# Reading the interface between a helical minibinder and a tRNA deacylase

The surface covered by this binder is a patchwork of helices and loops on Cys-tRNA(Pro)/Cys-tRNA(Cys) deacylase from Bacillales. It includes the target's N-terminal segment, a largely nonpolar stretch of proline, glycine, tyrosine and valine, and many lysines and arginines.

Target sequence: MMKTNAMRLLEQHQVEYQILTFTYDETDLEAAQAAKEVGLPPSRVFKTLVLNGDKTGIVLASLPADCDLNLKALARASGNKKVELLPVKEIPKVTGYVREGVSPVGMKKNYPFYIDHRVTKEEKVAVSGGKRGVLMMLGSRDLIKITNAVLADLCHTDRTRS

The binder has 91 residues and meets this surface with its first two helices and the loop between them.

Starting binder sequence: MTDLQKFEKFKQYLKEAYEEFQEFVEELIKEELVESKEDLKEIFDFLLQNVKDYLDLAKAEIKDQGRIEELRKQYEKIRAAILKKYREMAQ

Predicted structure:
Amino acid sequence: MMKTNAMRLLEQHQVEYQILTFTYDETDLEAAQAAKEVGLPPSRVFKTLVLNGDKTGIVLASLPADCDLNLKALARASGNKKVELLPVKEIPKVTGYVREGVSPVGMKKNYPFYIDHRVTKEEKVAVSGGKRGVLMMLGSRDLIKITNAVLADLCHTDRTRS
Amino acid sequence: MTDLQKFEKFKQYLKEAYEEFQEFVEELIKEELVESKEDLKEIFDFLLQNVKDYLDLAKAEIKDQGRIEELRKQYEKIRAAILKKYREMAQ
């Protein structure tokens, strides 16, 4: 399989990772479905969202596949009054990835990156490998270090989602 | 890592970067994700810079000038192919 920029960056920093591949349907590209396909609990798969903050510009947020992003919490953590999801069409030129293939590793620029603190509850987590149908499993501490992630409480506490 | 091992690593990185470029562009076309010539230029500038960065990193890590020159020639072939694709899509 062809290695992505994310994978090459991990290798350049001597970070061990495991590739997990899955068959995906273009109509079902959600991180929770990816977790199911690779046999991981959704709490161990971290989805990466790209947002625009009204004061700081592009902001990245990574959080477990089974939770929803708390936009107000991210705004506070990142020094913005308001953050909003980046439109899908903007994602390739901002990140160098397509949507549902956005890895927190190997992005076009070194954007401010916030990761939900639940990452520290797992020894290893999976994130996008930089293309659809591919995840990378790596040590949570390695992920935090290589991305210079800022830990924050990014998830809604509302448990009504199903 | 030896100078030879570093050379083989960067030779592979350049090859992989070009393959990733090809897949990325195919996805952009398939999903109709490029809506303007300005967006196309910005995307391709990023892709060119990404490949250039691997050459620059190799130049900082490799001592043998012959190995550096071989990587530069590989880079120039990749750069030319990327620019050709850009011109085709910009029409």

All structures here are computed, and every verdict on binding comes from a prediction about the interface, with nothing measured. Each variant is compared with the working design, meaning the best design so far. Substitutions are always in the binder, and target residues are identified as such.

## The first helix and the target's N-terminal segment

Problem: E20Q turns an acid in the first helix into an amide of similar shape. What follows?

Solution: The substitution is predicted to be severely damaging. E20 lies against target T4 and N5, hydrogen bonds to the backbone of that asparagine and forms a salt bridge with target R8. With Q20, the binder cannot be placed reliably. Glutamine keeps the length and can still hydrogen bond, so the missing charge is the likely cause.

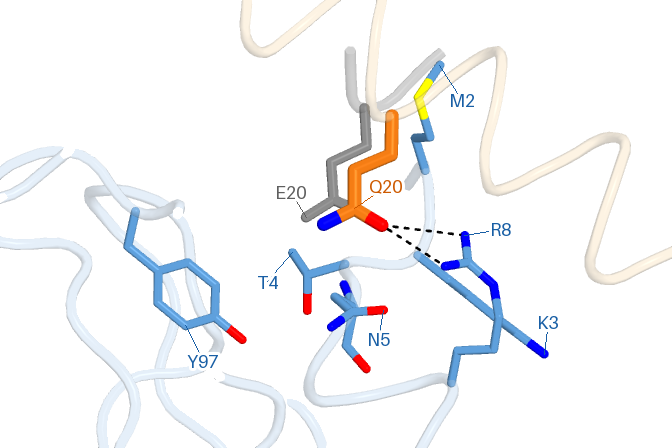
E20Q is shown with the old side chain in gray, the new one in orange, and target residues including T4, N5 and R8 in blue. Dashes in these pictures mark polar contacts in a single prediction; the text follows the consensus of the predictions, so the two can differ.

Problem: How does Y13R+K30H, which alters well-separated sites on the first helix, fare?

Solution: This pair is predicted to be very damaging. In the working design, Y13 rests on target R8 and K30 pairs with target E26, but the variant has no dependable pose. Arginine could repel target R8, and the shorter, mostly neutral histidine could lose the salt bridge. Their separate effects are unresolved.

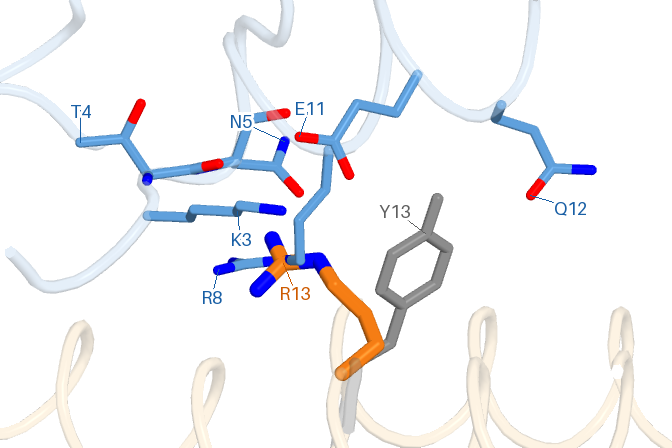
Y13R is shown near target R8, E11 and Q12, with the variant laid onto the earlier design's pose.

Problem: What does E20L do by placing a branched hydrocarbon in the first helix?

Solution: It is predicted to be strongly damaging, and the bound arrangement becomes uncertain. Leucine might cover target T4, but it can neither hydrogen bond through its side chain to the target N5 backbone nor balance the charge of target R8. Nonpolar contact seems a poor exchange for those interactions.

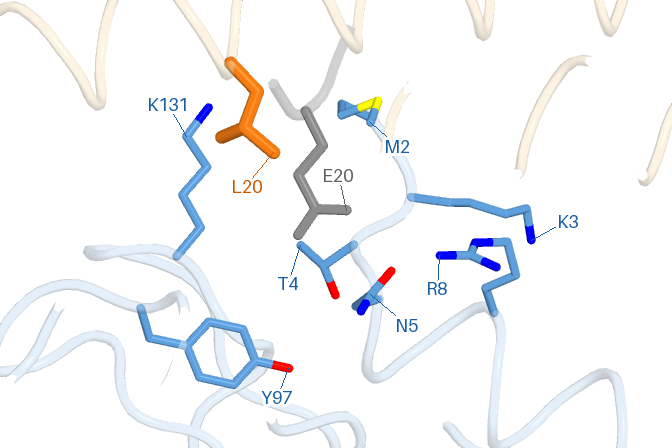
E20L appears among target residues including K3, T4, N5 and R8.

Problem: Y13I+E23A puts smaller, aliphatic residues into the first helix. What is the result?

Solution: The combination is predicted to be highly damaging. It removes both the ring lying on target R8 and the glutamate that touches target M2 and pairs with target K131. No trustworthy pose remains, and either loss could be responsible.

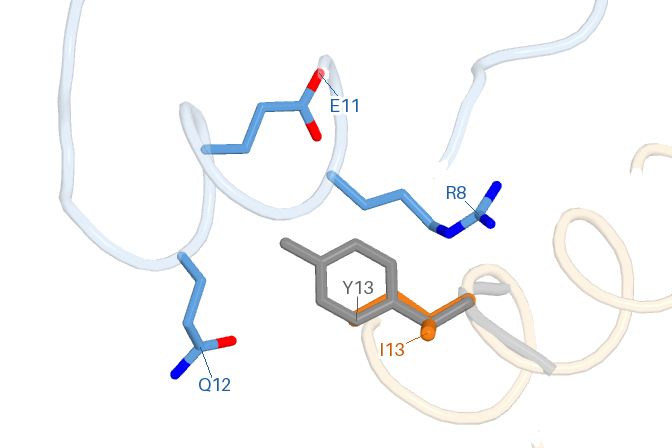
Y13I is drawn beside target R8, E11 and Q12, with the variant superimposed on the earlier design's pose.

## Around the target's central loop

Problem: In the second helix, I43Q exchanges a nonpolar side chain for a polar one. How does binding respond?

Solution: The exchange is predicted to be severely damaging. I43 sits against target K93, whereas the variant cannot be positioned with confidence. Lysine has a long hydrocarbon stem beneath its charged tip, and isoleucine probably suits that stem better than glutamine does.

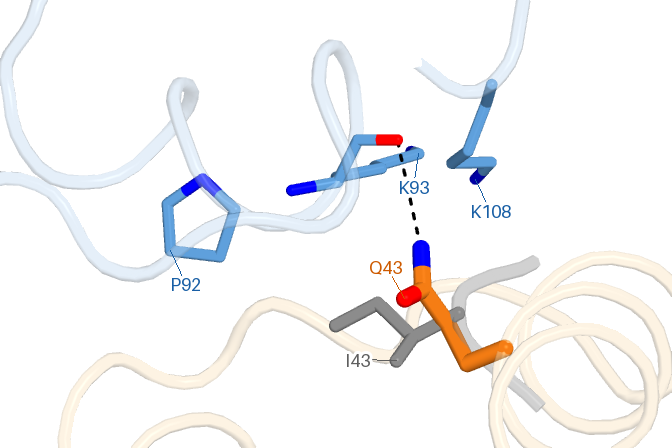
I43Q is shown with target P92, K93 and K108.

Problem: Back on the first helix, what happens when E20Y introduces an aromatic ring?

Solution: Tyrosine is predicted to be damaging, though less so than glutamine or leucine. All three lack the carboxylate that engages target R8 and the target N5 backbone, which supports a need for negative charge here. Without a reliable pose, the contacts cannot explain why tyrosine costs less.

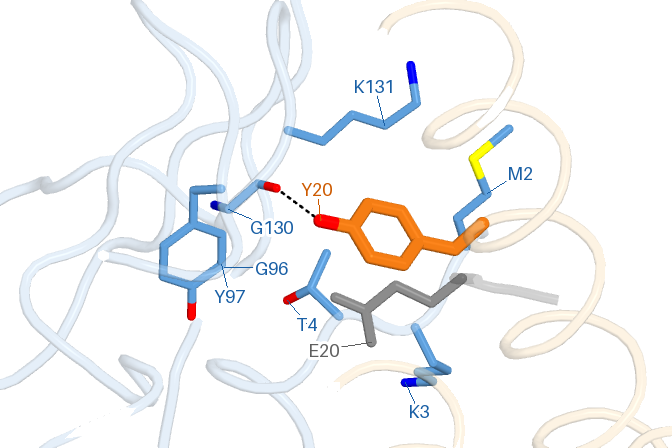
E20Y appears with target residues including T4, G96, Y97 and K131.

Problem: F24Y adds a hydroxyl to a ring in the first helix. Does it matter?

Solution: The addition is predicted to be tolerated, with essentially no change. F24 nestles against target P92, G96, Y97 and V98. Y24 keeps the packing on target G96, Y97 and V98 and hydrogen bonds to the backbone of target P92. That bond may only repay the cost of taking the hydroxyl out of water. The working design keeps F24.

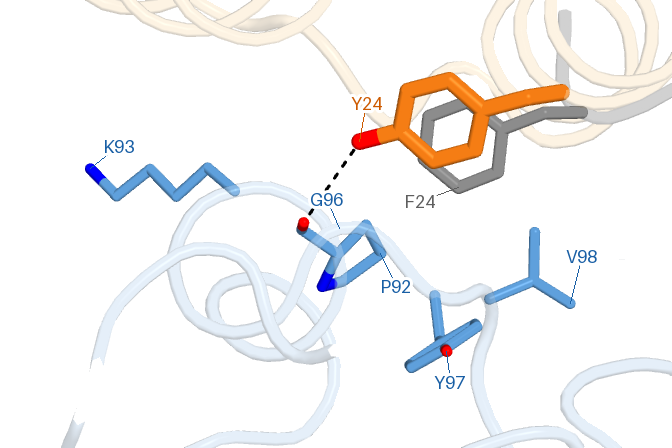
F24Y is drawn against target P92, K93, G96, Y97 and V98.

Problem: What comes of F46Q, which replaces a ring in the second helix with an amide?

Solution: This variant is predicted to be strongly damaging. F46 covers target G96 and K108, and no convincing complex emerges with Q46. Glycine leaves its backbone accessible to a broad, flat side chain, so the narrower, polar glutamine probably makes a poorer cover.

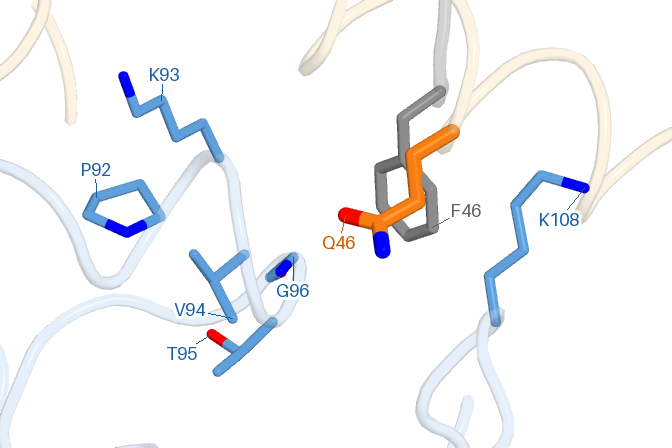
F46Q is shown near target residues including T95, G96 and K108.

## Along the first helix

Problem: A17L enlarges a small residue midway along the first helix. What is the effect?

Solution: The larger residue is predicted to be very damaging. A17 only grazes target R8, and the leucine variant has no well-defined placement. Position 17 lies between Y13 and E20 on one helical face, so extra bulk may crowd their shared arginine partner or disturb the binder's own packing.

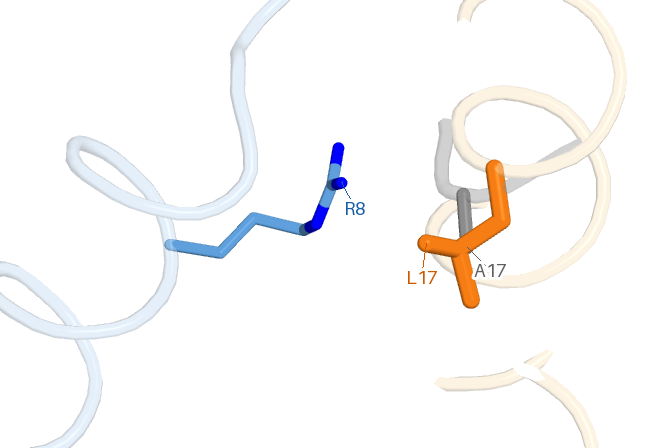
A17L is shown beside target R8.

Problem: K30E+Q74M reverses a charge in the first helix and places methionine in the third. How does it compare?

Solution: Together they are predicted to be damaging, and the pose is uncertain. K30 forms a salt bridge with target E26, which a glutamate would be expected to repel. Q74 has no consistent target contact, making the reversal the more obvious suspect, but an effect of methionine on the fold cannot be excluded.

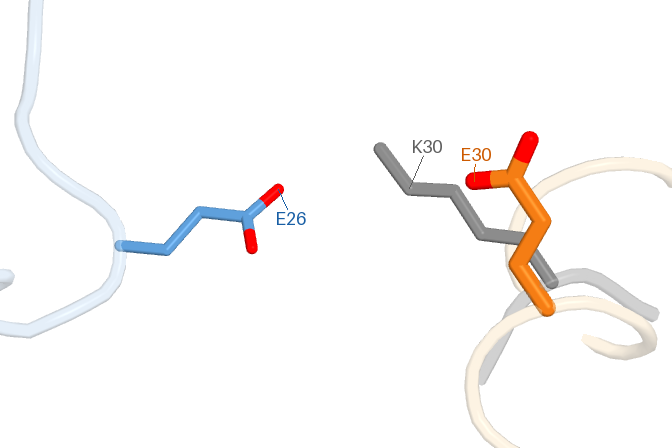
K30E is shown with target E26.

Problem: What happens when Y13E puts an acid in place of an aromatic residue?

Solution: It is predicted to be severely damaging. The tyrosine ring that lies on target R8 is gone, and the binder no longer docks convincingly. Although glutamate could in principle pair with arginine, a flat surface seems to matter more here than an opposite charge.

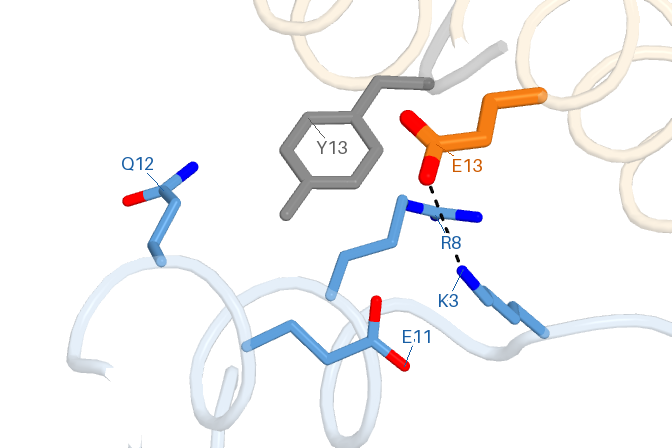
Y13E appears with target K3, R8, E11 and Q12.

Problem: At the same position, Y13F removes only the hydroxyl. What follows?

Solution: Phenylalanine is predicted to be tolerated, performing about as well as tyrosine. F13 rests on target R8 just as Y13 does, suggesting that the ring supplies the useful contact. The starting sequence remains the working design.

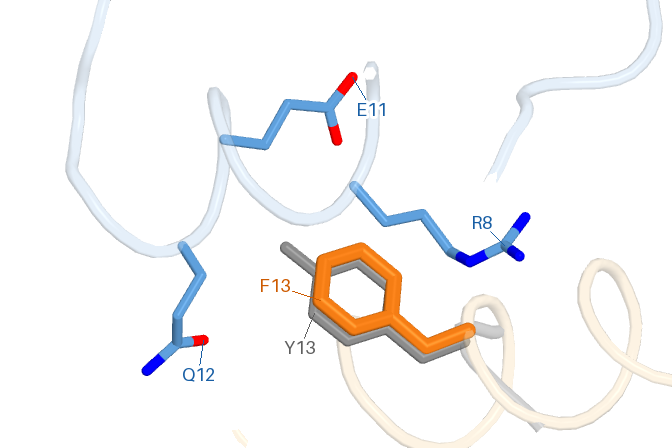
Y13F is drawn next to target R8, E11 and Q12.

Problem: Farther along the helix, E27I replaces an acid with a branched nonpolar residue. How does it fare?

Solution: The substitution is predicted to be strongly advantageous. E27 touches target V98 and forms a salt bridge with target R132. I27 gives up the bridge and keeps the valine contact, plausibly as a better match for that nonpolar surface. Elsewhere, L33 gains contact with target K89 and I43 with target P92, while E23 leaves target M2, hinting at a small shift in seating. E27I enters the working design.

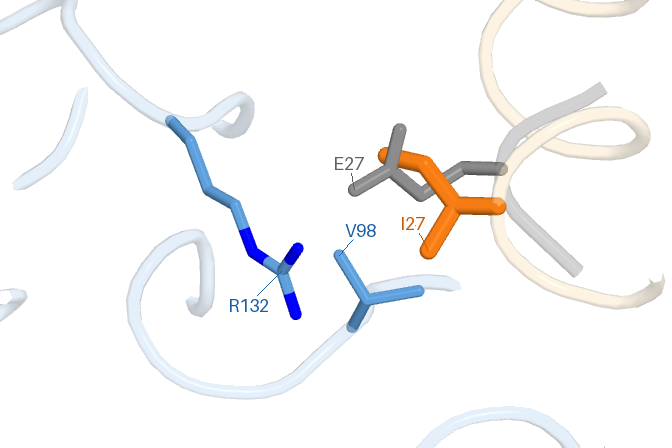
E27I is shown with target V98 and R132.

## Both helices and their connecting loop

Problem: In the second helix, Y54L trades an aromatic residue for a smaller aliphatic one. What is the outcome?

Solution: Leucine is predicted to be advantageous. Y54 hydrogen bonds to target N5 and R8 and leans on that arginine, while L54 retains only the packing. The hydrogen bond from K9 to target Q12 also disappears, as does a salt bridge that E16 makes with target R8 at this stage. These losses do not explain the gain, although a smaller side chain may fit more easily. Y54L is carried forward with E27I.

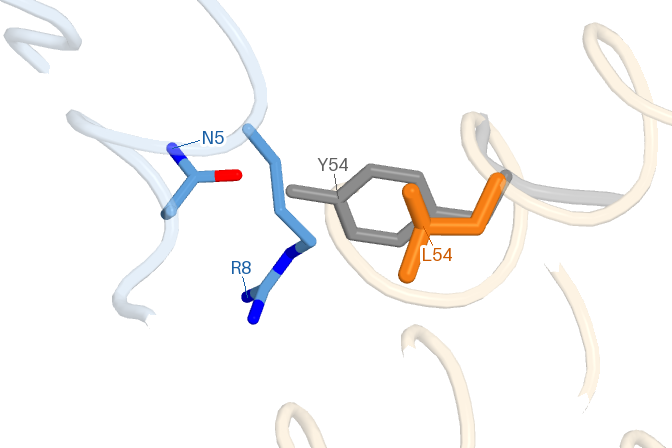
Y54L appears beside target N5 and R8.

Problem: E16D shortens an acid in the first helix by one methylene group. Does that change anything?

Solution: The shorter acid is predicted to be advantageous. E16 lies against target M2 and K3. D16 still touches the methionine and now hydrogen bonds to the backbone of target K3, while E20 picks up packing against target N5. Aspartate may hold its carboxylate at a better distance from the backbone, with less flexibility to lose. The working design adopts E16D.

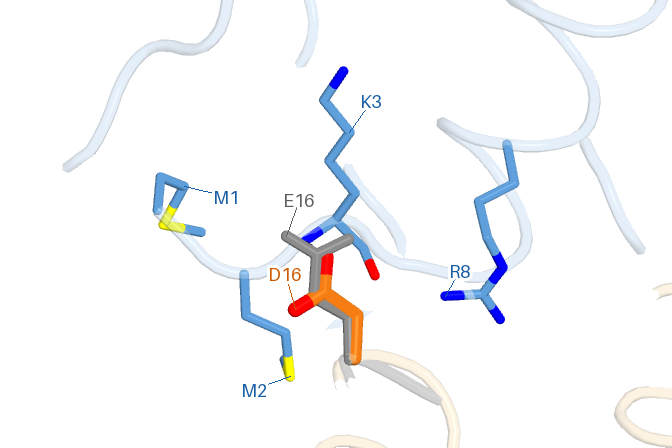
E16D is drawn with target M1, M2, K3 and R8.

Problem: E32D makes the same chemical change in the connecting loop. What results?

Solution: Here it is predicted to be tolerated, with no clear difference. E32 scarcely reaches target K89, whereas D32 forms a salt bridge and a backbone hydrogen bond with it. Competition from water may leave such interactions worth little. E32 stays.

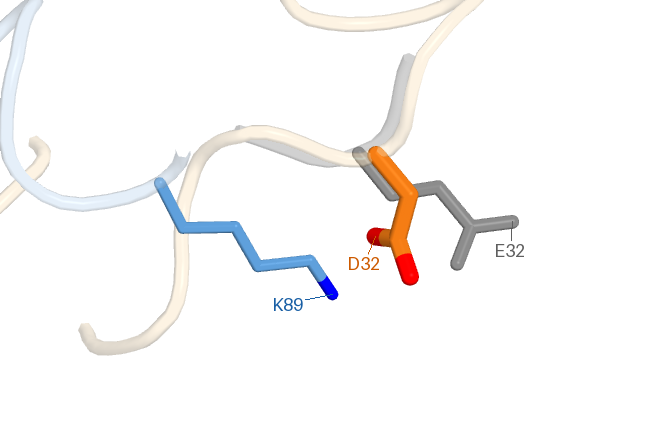
E32D is shown next to target K89.

Problem: How does the first helix respond to Y13W, with its larger ring system?

Solution: Tryptophan is predicted to be tolerated, leaving the design about level. In the current working design, Y13 lies against target R8 and E11 and hydrogen bonds to the latter. W13 keeps the packing without the bond, which again suggests that an aromatic face is the main requirement. Y13 is retained.

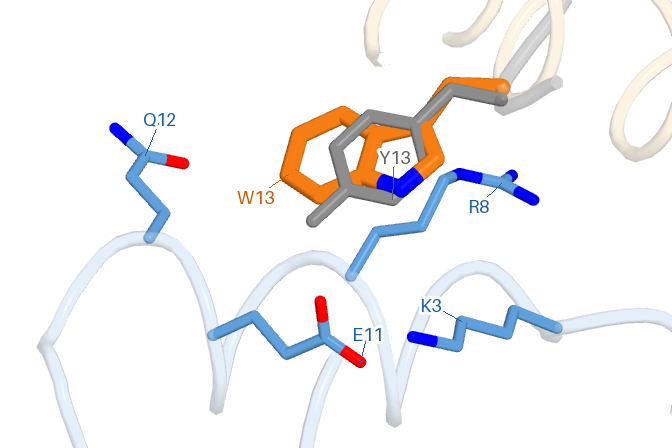
Y13W appears among target K3, R8, E11 and Q12.

Problem: L47Q+N50I makes one site in the second helix polar and a nearby one nonpolar. What is the net effect?

Solution: The pair is predicted to be advantageous. L47 has no persistent target contact, and Q47 just brushes target G96. N50 hardly meets target N5, whereas I50 settles against it. The added packing is a plausible explanation, but neither substitution is tested alone. Both are carried forward.

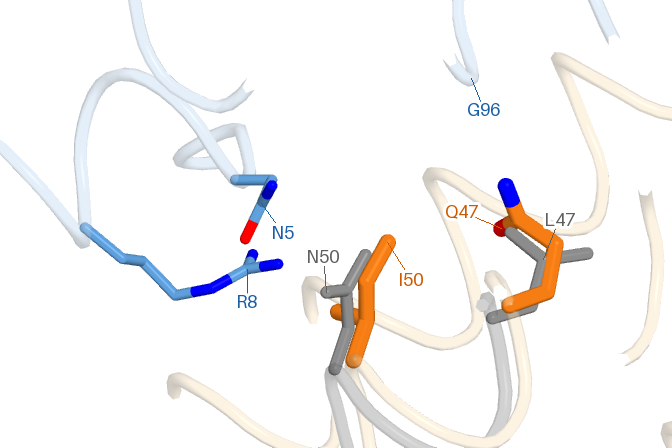
L47Q+N50I is shown with target N5, R8 and G96.

## The interface as a whole

The best design overall is E16D+E27I+L47Q+N50I+Y54L. It is predicted to bind far better than the starting design, and its interface is modelled with confidence.

Final binder sequence: MTDLQKFEKFKQYLKDAYEEFQEFVEILIKEELVESKEDLKEIFDFQLQIVKDLLDLAKAEIKDQGRIEELRKQYEKIRAAILKKYREMAQ

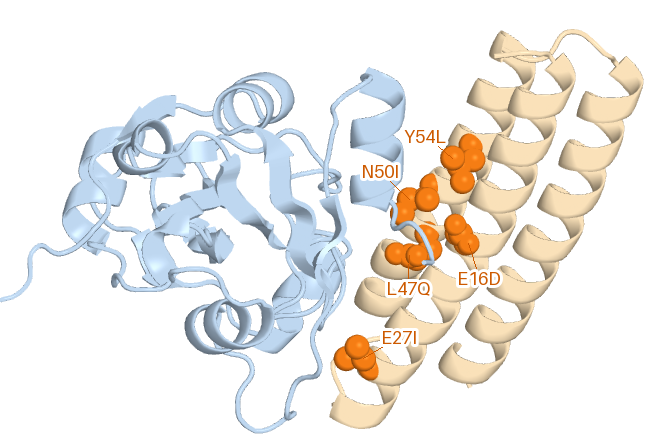
The whole final complex is shown with the target in pale blue, the binder in pale orange and the side chains that differ from the start as orange spheres.

At the target's N-terminal segment, the predictions favor precisely placed acids: glutamate at binder position 20 for target R8 and the N5 backbone, and aspartate at 16 for the target K3 backbone. Around these they favor an aromatic ring at 13, alanine over leucine at 17, leucine at 54, and isoleucine at 50 in company with glutamine at 47.

Across target P92 to V98, the predictions favor nonpolar coverage, with phenylalanine or tyrosine at binder position 24, isoleucine at 27 and 43, and phenylalanine at 46. Salt bridges surround this region, including E23 with target K131 and K30 with target E26, though their individual value is not isolated.

The changes to avoid, on these predictions, are removing the charge at binder position 20, losing the ring at 13, adding bulk at 17, and putting a polar residue such as glutamine at 43 or 46. An extra hydrogen bond or salt bridge is no assurance of better predicted binding, and even on this highly charged target a well-fitting nonpolar side chain can be the preferred choice.